Student: The methionine at the very start of our target, the citrate lyase acyl carrier protein from Sporomusaceae, lies against a nanobody binder.

The target sequence is: MVLQTTAQAGTLESSDVMITVSPLPAGSGVEMELTSVVMKQYGEQIRSLMLEMLQEAQLTDVKLLVNDRGALECTLRARLTTALRRSCDEA

The starting nanobody is: QVQLQESGGGSVQAGGSLRLSCVASGSSVSNLLTDWYRQAPGKQRELVAGISLSGNTKYGDFVKGRFTISRDNAKNTVYLQMDSLKPEDTAVYYCAALDTSDEYRVRAYWGHGTQVTVSS

Folding the sequences together gives this model.
């Protein structure tokens, strides 16, 4: 499955996350830029979650910008899901 | 769990036509972003056509107006009409779907593929 356009979901408010997804050329793999107010404590877990979700969607060649303001796992999942749907549905 | 079953593949001479079907179960095709991909031996899998939730269509550049994707919600089926077939179209054709109906997960599903062979 292939992303169609750059799309975004979420906010930069406290306890939220802003996620931007963009298509990359074939063969690029996943590029991720992660910024988090809890980077030292949870940065690896957030990164692993984002990669796991992309793997379940079988999406490759994706640029992922994650600007986390302390989001719970359910919020991280919801924002990525929305961003991916927006990118794939061209809505 | 979504399952996809392709059918309609076979052998045809150049210039001929085939219609591929992808029947979904476990979800309505109206809730799936559905694509057709193809893969020839020794080549990378490539997008042939896709249909969005709202019915917007997309095509790989090589299609050049020869193929048409469509969706029939009553039969829970997505079709690929292939006209003016060329030997270069010989490949295994896969139906793939992206299920975004779960707020917390995005999952991809693939059929097993159907062989299309176009002889000169």
């Amino acid at each position: 499955m292939v992303l169609q356009t750059t799309a975004q979901a979420g906010t930069l408010e406290s306890s939220d996350v802003m996620i931007t997804v963009s298509p990359l050329p074939a063969g690029s793999g996943v590029e991720m830029e992660l910024t988090s107010v809890v980077m030292k404590q949870y940065g690896e877990q957030i990164r692993s979650l984002m990669l796991e979700m992309l793997q379940e969607a079988q999406l490759t060649d994706v640029k992922l910008l994650v600007n986390d303001r302390g989001a719970l796992e359910c919020t991280l999942r919801a924002r990525l899901t929305t961003a991916l749907r927006r990118s794939c549905d061209e809505a | 769990q979504v399952q996809l079953q392709e059918s309609g593949g076979g052998s045809v001479q150049a210039g001929g036509s085939l219609r591929l079907s992808c029947v979904a179960s476990g979800s309505s095709v109206s809730n799936l972003l559905t694509d057709w991909y193809r893969q020839a031996p020794g080549k990378q899998r490539e997008l042939v056509a896709g249909i969005s939730l709202s019915g917007n269509t997309k095509y790989g550049d090589f299609v050049k107006g020869r193929f048409t994707i469509s969706r029939d919600n009553a039969k829970n089926t997505v079709y690929l009409q292939m006209d003016s077939l060329k030997p270069e179209d010989t490949a295994v054709y896969y139906c793939a779907a992206l299920d975004t109906s779960d707020e917390y997960r995005v999952r991809a599903y693939w059929g097993h593929g159907t062989q299309v062979t176009v002889s000169s």

How do they meet?

Tutor: The binder's Y37 and L98 touch that methionine, M1. Its CDR3 loop runs along the target's helices, past A57 and T81, while CDR1 and CDR2 reach C88 and D89. All structures and binding effects here come from computation rather than measurement. Each round edits the parent sequence, the best binder so far, so edited residues are the binder's and their contact partners are the target's.

Student: What does S28T do? S28, in CDR1, has no steady partner.

Tutor: The modelled interaction is essentially unchanged. Threonine finds no steady partner either, and the edit is not kept.

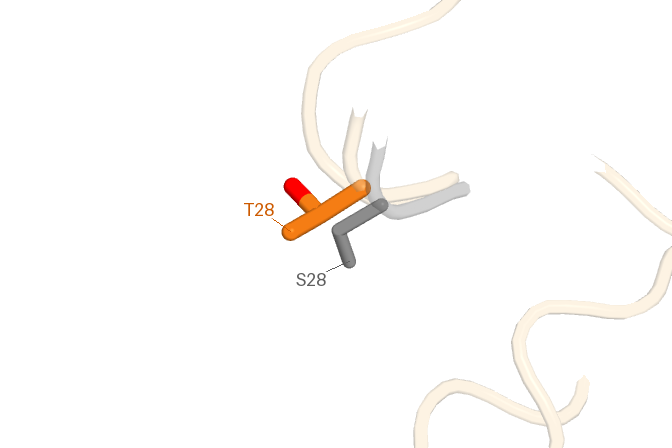
S28T has no target residue near enough to draw; close-ups show old side chains gray, new ones orange and target residues blue. The close-ups each come from a single predicted structure, whose polar contacts are dashed; the text follows the consensus of the predictions, so the two can differ.

Student: And R105H, in CDR3? The arginine sits near the like-charged R77 and has a backbone hydrogen bond to T81.

Tutor: The variant is predicted to bind far more weakly. It has no reliable pose, so contacts cannot explain the loss, but any relief from charge repulsion apparently fails to make up for losing arginine.

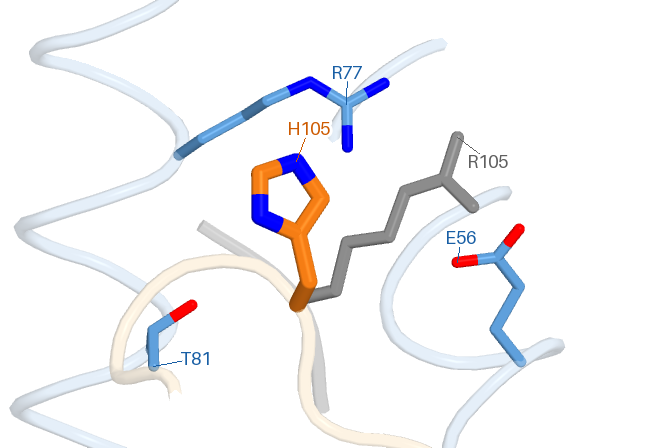
R105H is overlaid on the parent pose beside target E56, R77 and T81.

Student: A96, at the base of CDR3, grazes M1. What about A96D?

Tutor: The modelled interaction gets much weaker, with no dependable placement. A charge beside the greasy methionine may be costly to bury.

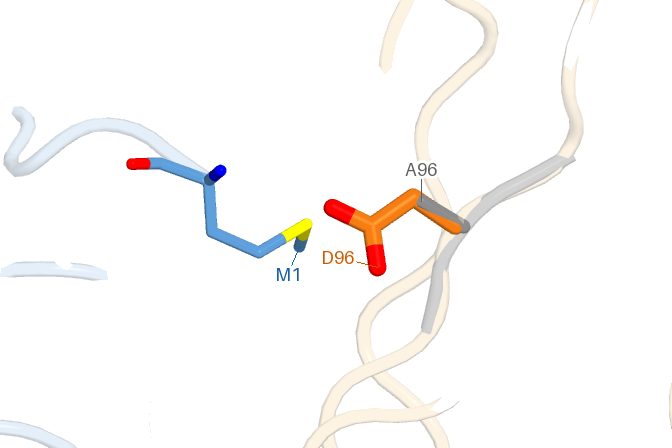
A96D is overlaid on the parent pose beside target M1.

Student: Y104A and V106L come together. Y104 lies against C74, R77 and A78, while V106 touches A57, T81 and L84 and pairs backbones with A57.

Tutor: Predicted binding is far weaker, and the pose is uncertain. Losing the ring or crowding the valine's niche could be responsible; this round cannot separate them.

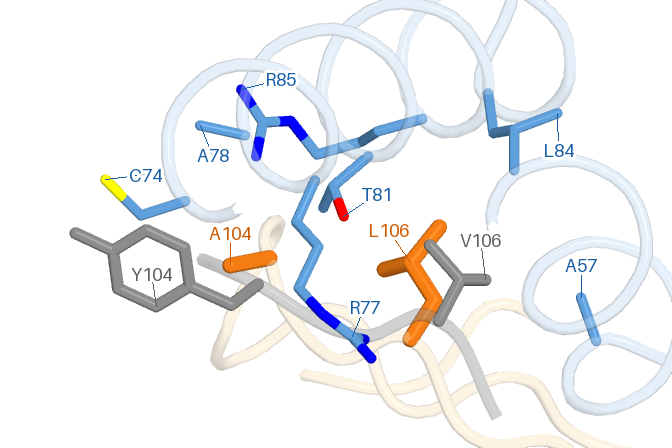
Y104A and V106L are overlaid on the parent pose near target A57, C74, R77 and L84.

Student: What happens with E103Y? E103 has a backbone hydrogen bond to T81.

Tutor: This too is predicted to bind far more weakly, and no trustworthy pose emerges. A backbone bond alone does not explain the sensitivity, though glutamate's charge might suit the nearby target arginines.

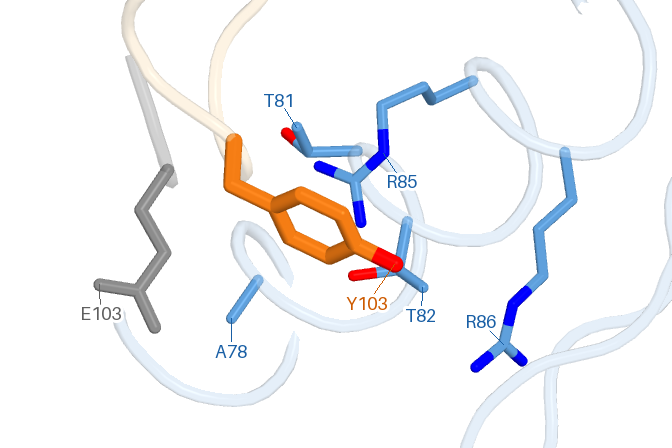
E103Y is overlaid on the parent pose near target T81, R85 and R86.

Student: In CDR2, L53 rests against D89 and makes a backbone hydrogen bond to it, while S54 only brushes it. How do L53I and S54N fare together?

Tutor: The modelled interaction gets stronger, and both edits enter the parent sequence. I53 keeps the backbone bond, N54 still only brushes D89, and binder positions 33 and 53 stop packing against it. These contacts neither explain the gain nor single out one edit.

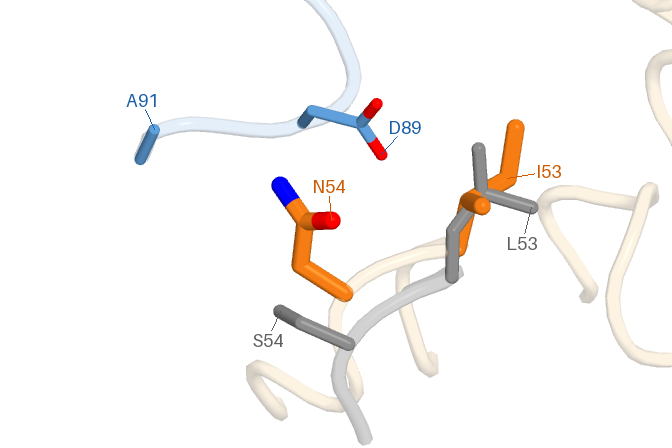
L53I and S54N appear with target D89 and A91.

Student: What about T100L in CDR3? T100 touches R85 and has a backbone hydrogen bond to it.

Tutor: It is predicted to bind more tightly, so L100 is carried forward. The backbone bond remains, and no new contact accounts for the gain. Leucine may better suit the nonpolar stretch of R85 and nearby C88.

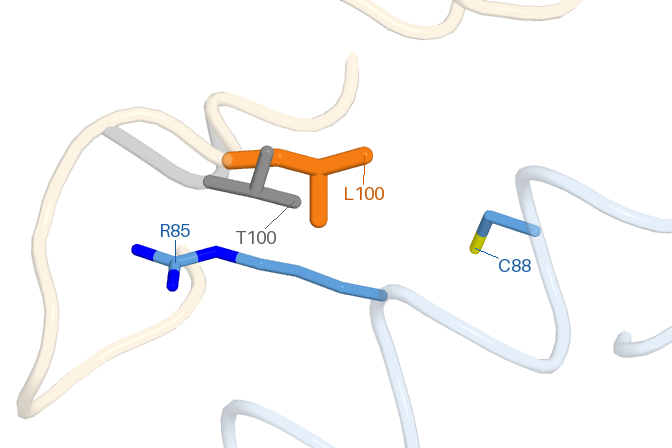
T100L appears with target R85 and C88.

Student: S52, in CDR2, lightly touches C88 and D89. What does S52M do?

Tutor: The modelled interaction gets weaker, so serine stays. Methionine does settle against C88, but its bulk may be awkward here.

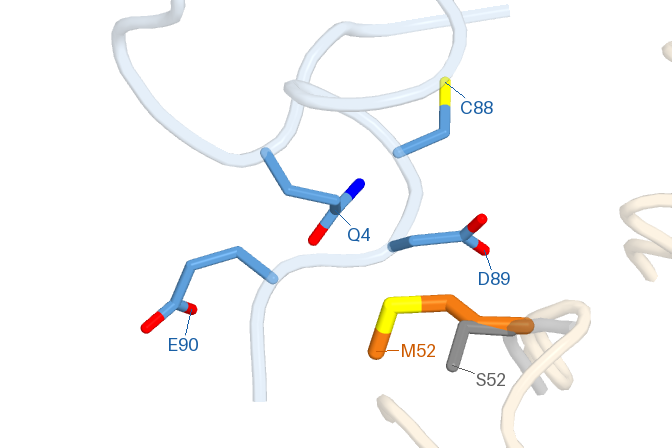
S52M appears with target Q4, C88, D89 and E90.

Student: And L33R, in CDR1, where leucine leans on C88?

Tutor: Tighter binding is predicted, and R33 joins the parent sequence. Arginine touches Q4 as well as C88. In the binder's framework, Y37 gains a hydrogen bond to the backbone of target V2, and W110 meets M1. The longer side chain may help seat the target's N-terminal segment.

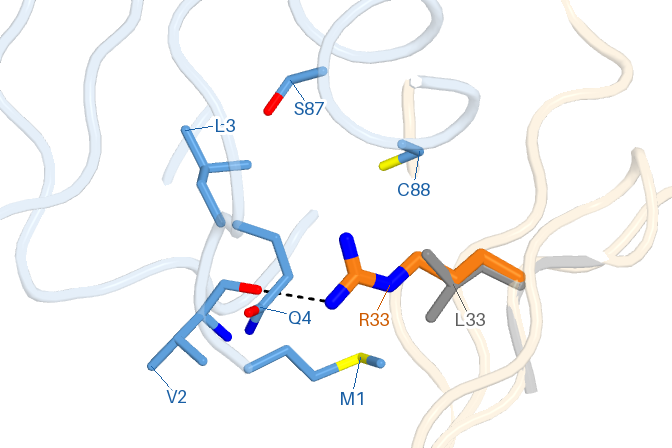
L33R appears with target M1, V2, Q4 and C88.

Student: Suppose S28T comes with R33F. S28 still lacks a partner, and R33 spans Q4 and C88.

Tutor: The pair is predicted to bind more weakly. T28 stays out of contact, and F33 trades Q4 for D89. CDR3 gains some contacts, but R105 loses a salt bridge with target E56 and its backbone bond to T81, and V106 loses its backbone pairing with A57. Those losses probably outweigh the gains.

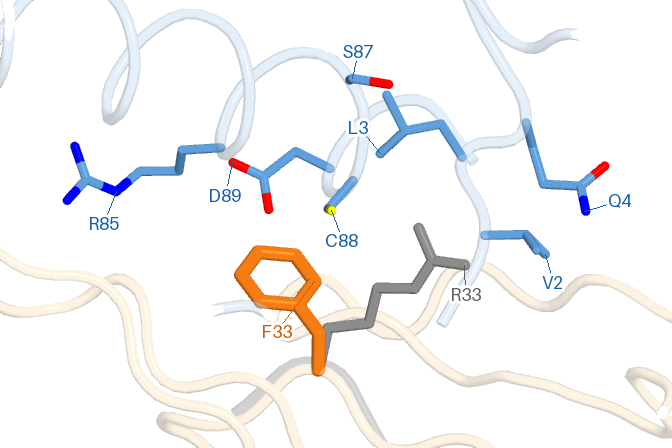
R33F appears with target Q4, C88 and D89.

Student: A108, in CDR3, pairs backbones with E56 and touches A57 and Q58. How does A108R do?

Tutor: It weakens the modelled interaction. Arginine hydrogen-bonds to Q58, but the E56 pairing disappears. The binder's D35 and A96 also let go of M1, and Y37 loses its bond to V2, suggesting that the bulk disturbs the target's N-terminus.

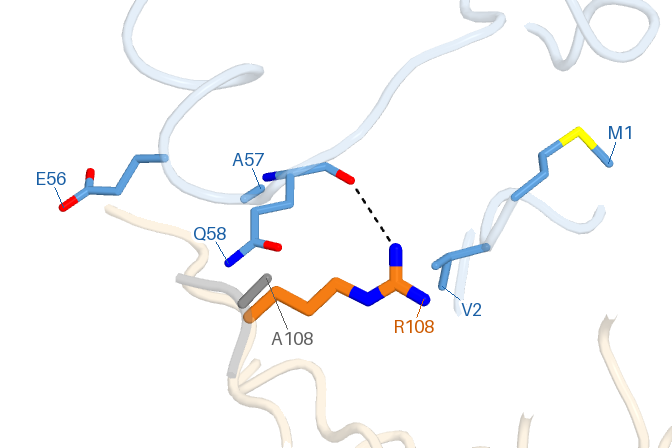
A108R appears with target M1, V2, E56, A57 and Q58.

Student: What about R33F with N54S? R33 contacts Q4 and C88, and N54 skims D89.

Tutor: The modelled interaction gets much weaker. F33 lies against R85, C88 and D89, and the binder's S52 and S54 both hydrogen-bond to D89. Yet R105 and V106 lose the same links as before, so extra bonds at D89 seem a poor exchange.

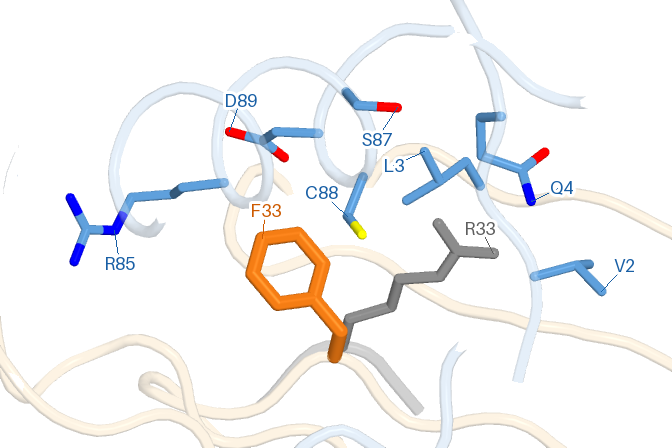
R33F is shown near target R85, C88 and D89.

Student: Y104 covers C74, R77 and A78. What follows from Y104D?

Tutor: Predicted binding stays about level, and the parent sequence keeps tyrosine. Aspartate only grazes M53, R77 and T81, while the binder loses L100's packing against R85 and E103's bond to T81. Perhaps the ring is dispensable, or attraction to R77 compensates. That casts some suspicion on V106L in the earlier pair, without proving it responsible.

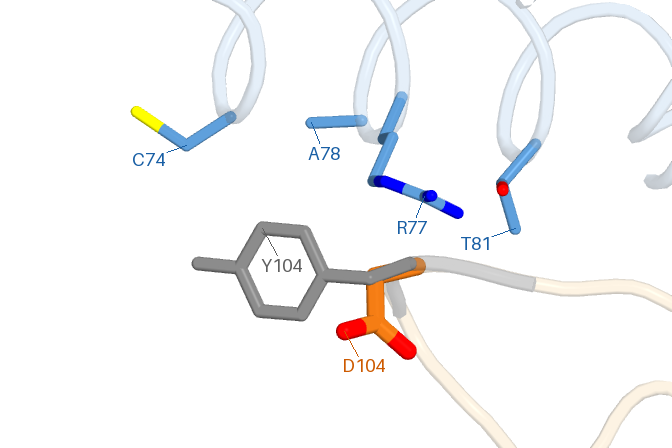
Y104D appears with target C74, R77, A78 and T81.

Student: And R33F alone, replacing the arginine that reaches Q4 and C88?

Tutor: It is predicted to bind more weakly. Phenylalanine meets R85, C88 and D89, and the same R105 and V106 links vanish, tying their loss to this edit. The larger drop alongside N54S suggests that asparagine helps, at least when F33 is present.

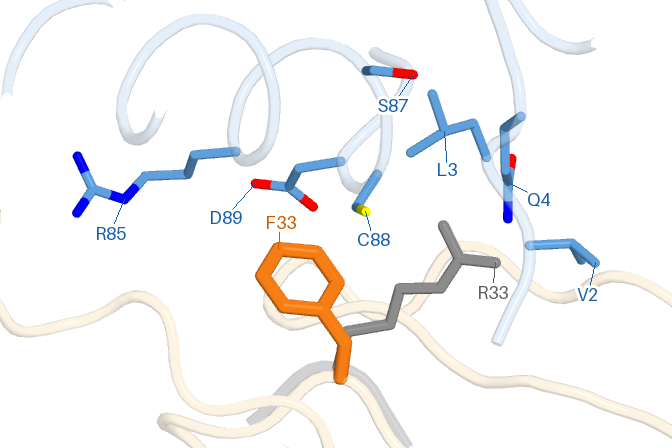
R33F is drawn among target Q4, R85, C88 and D89.

Student: How about S28T with A108R? S28 has no steady contact, and A108 sits along E56, A57 and Q58.

Tutor: The modelled interaction gets weaker. T28 remains unengaged, R108 bonds to Q58 instead of E56, and the binder's Y37 and N56 lose hydrogen bonds to V2 and D89 respectively. Given the single edits, A108R is the likely cause.

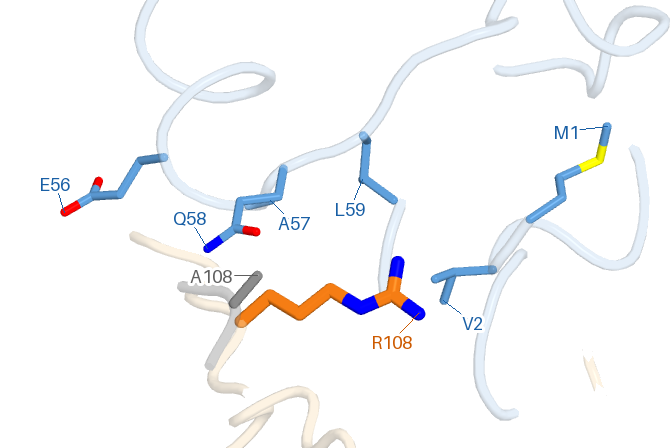
A108R is shown near target E56, A57, Q58 and L59.

Student: What if R33F comes with T57I? R33 touches Q4 and C88, while the binder's T57, in CDR2, has no lasting partner.

Tutor: Weaker binding is predicted. I57 finds no partner, F33 sits against C88 and D89, and the R105 and V106 links break again, so phenylalanine's effect appears to persist.

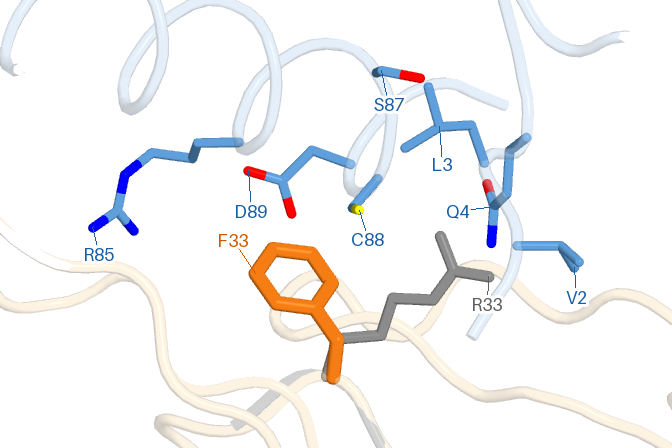
R33F is drawn beside target Q4, C88 and D89.

Student: And R33Y with L100P? R33 meets Q4 and C88; L100 touches R85 and C88, with a backbone bond to R85.

Tutor: This variant is predicted to bind more weakly, in a different pose. Y33 moves to C74, R77 and A78 and hydrogen-bonds to T81, while P100 contacts A78, T81 and T82. Either the aromatic ring or proline's rigid backbone might drive the shift.

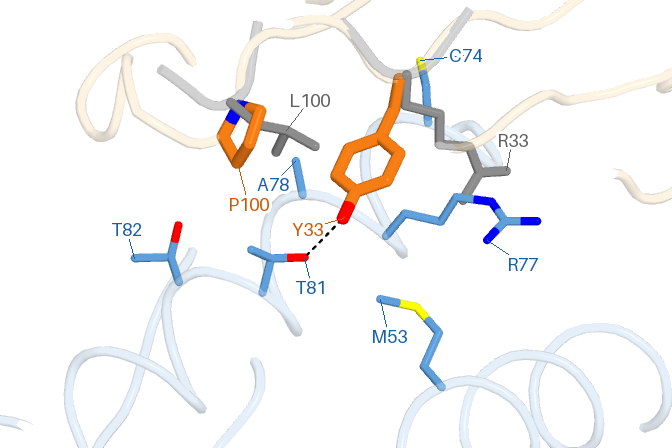
R33Y and L100P appear near target C74, R77, A78 and T81, with the old binder overlaid on the new pose.

Student: What does S52F do, given serine's faint contact with C88 and D89?

Tutor: The modelled interaction gets weaker. The ring reaches Q4, C88 and A91, and the binder's N54 gains a bond to D89, but its N56 loses hold of D89 and A91. As with methionine, size is the probable problem.

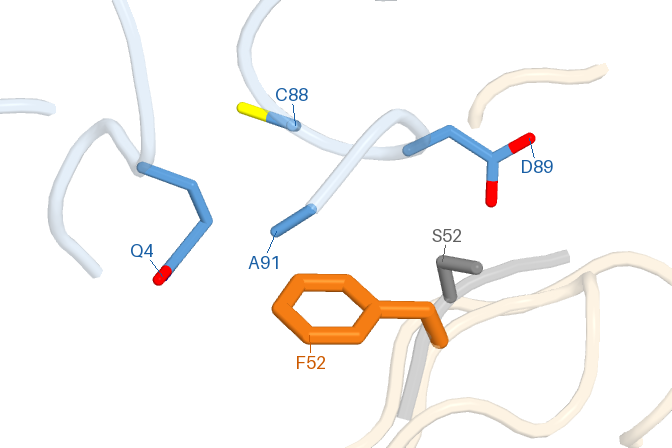
S52F appears with target Q4, C88, D89 and A91.

Student: Which design comes out best overall?

Tutor: The one carrying L33R, L53I, S54N and T100L. It is predicted to bind far more tightly than the start, with a confidently modelled interface.

Its sequence is: QVQLQESGGGSVQAGGSLRLSCVASGSSVSNLRTDWYRQAPGKQRELVAGISINGNTKYGDFVKGRFTISRDNAKNTVYLQMDSLKPEDTAVYYCAALDLSDEYRVRAYWGHGTQVTVSS

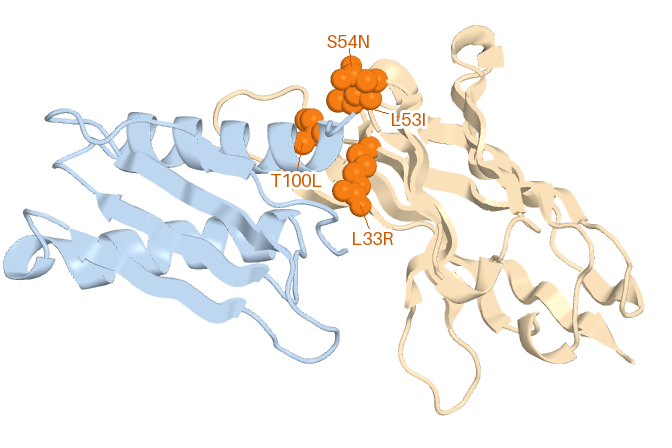
The final complex shows the target pale blue and the binder pale orange, with side chains changed from the start as orange spheres.

Student: So what does this target want from a binder?

Tutor: The predictions favor a CDR3 lying closely along the helices, with V106 and a small A108 pairing backbones with target A57 and E56, and R105 forming a salt bridge to E56. They prefer leucine at 100 and glutamate at 103, while 104 accepts tyrosine or aspartate. The binder's D35, Y37, A96, L98 and W110 surround target M1, and a long, flexible arginine at 33 spans Q4 and C88. Near D89, they favor a small serine at 52 with the I53 and N54 pair.

They disfavor aromatics at 33, bulk at 52, arginine at 108, aspartate at 96, tyrosine at 103 and histidine at 105. Extra contacts seem to offer little when they cost the backbone pairing or the hold on the target's N-terminus.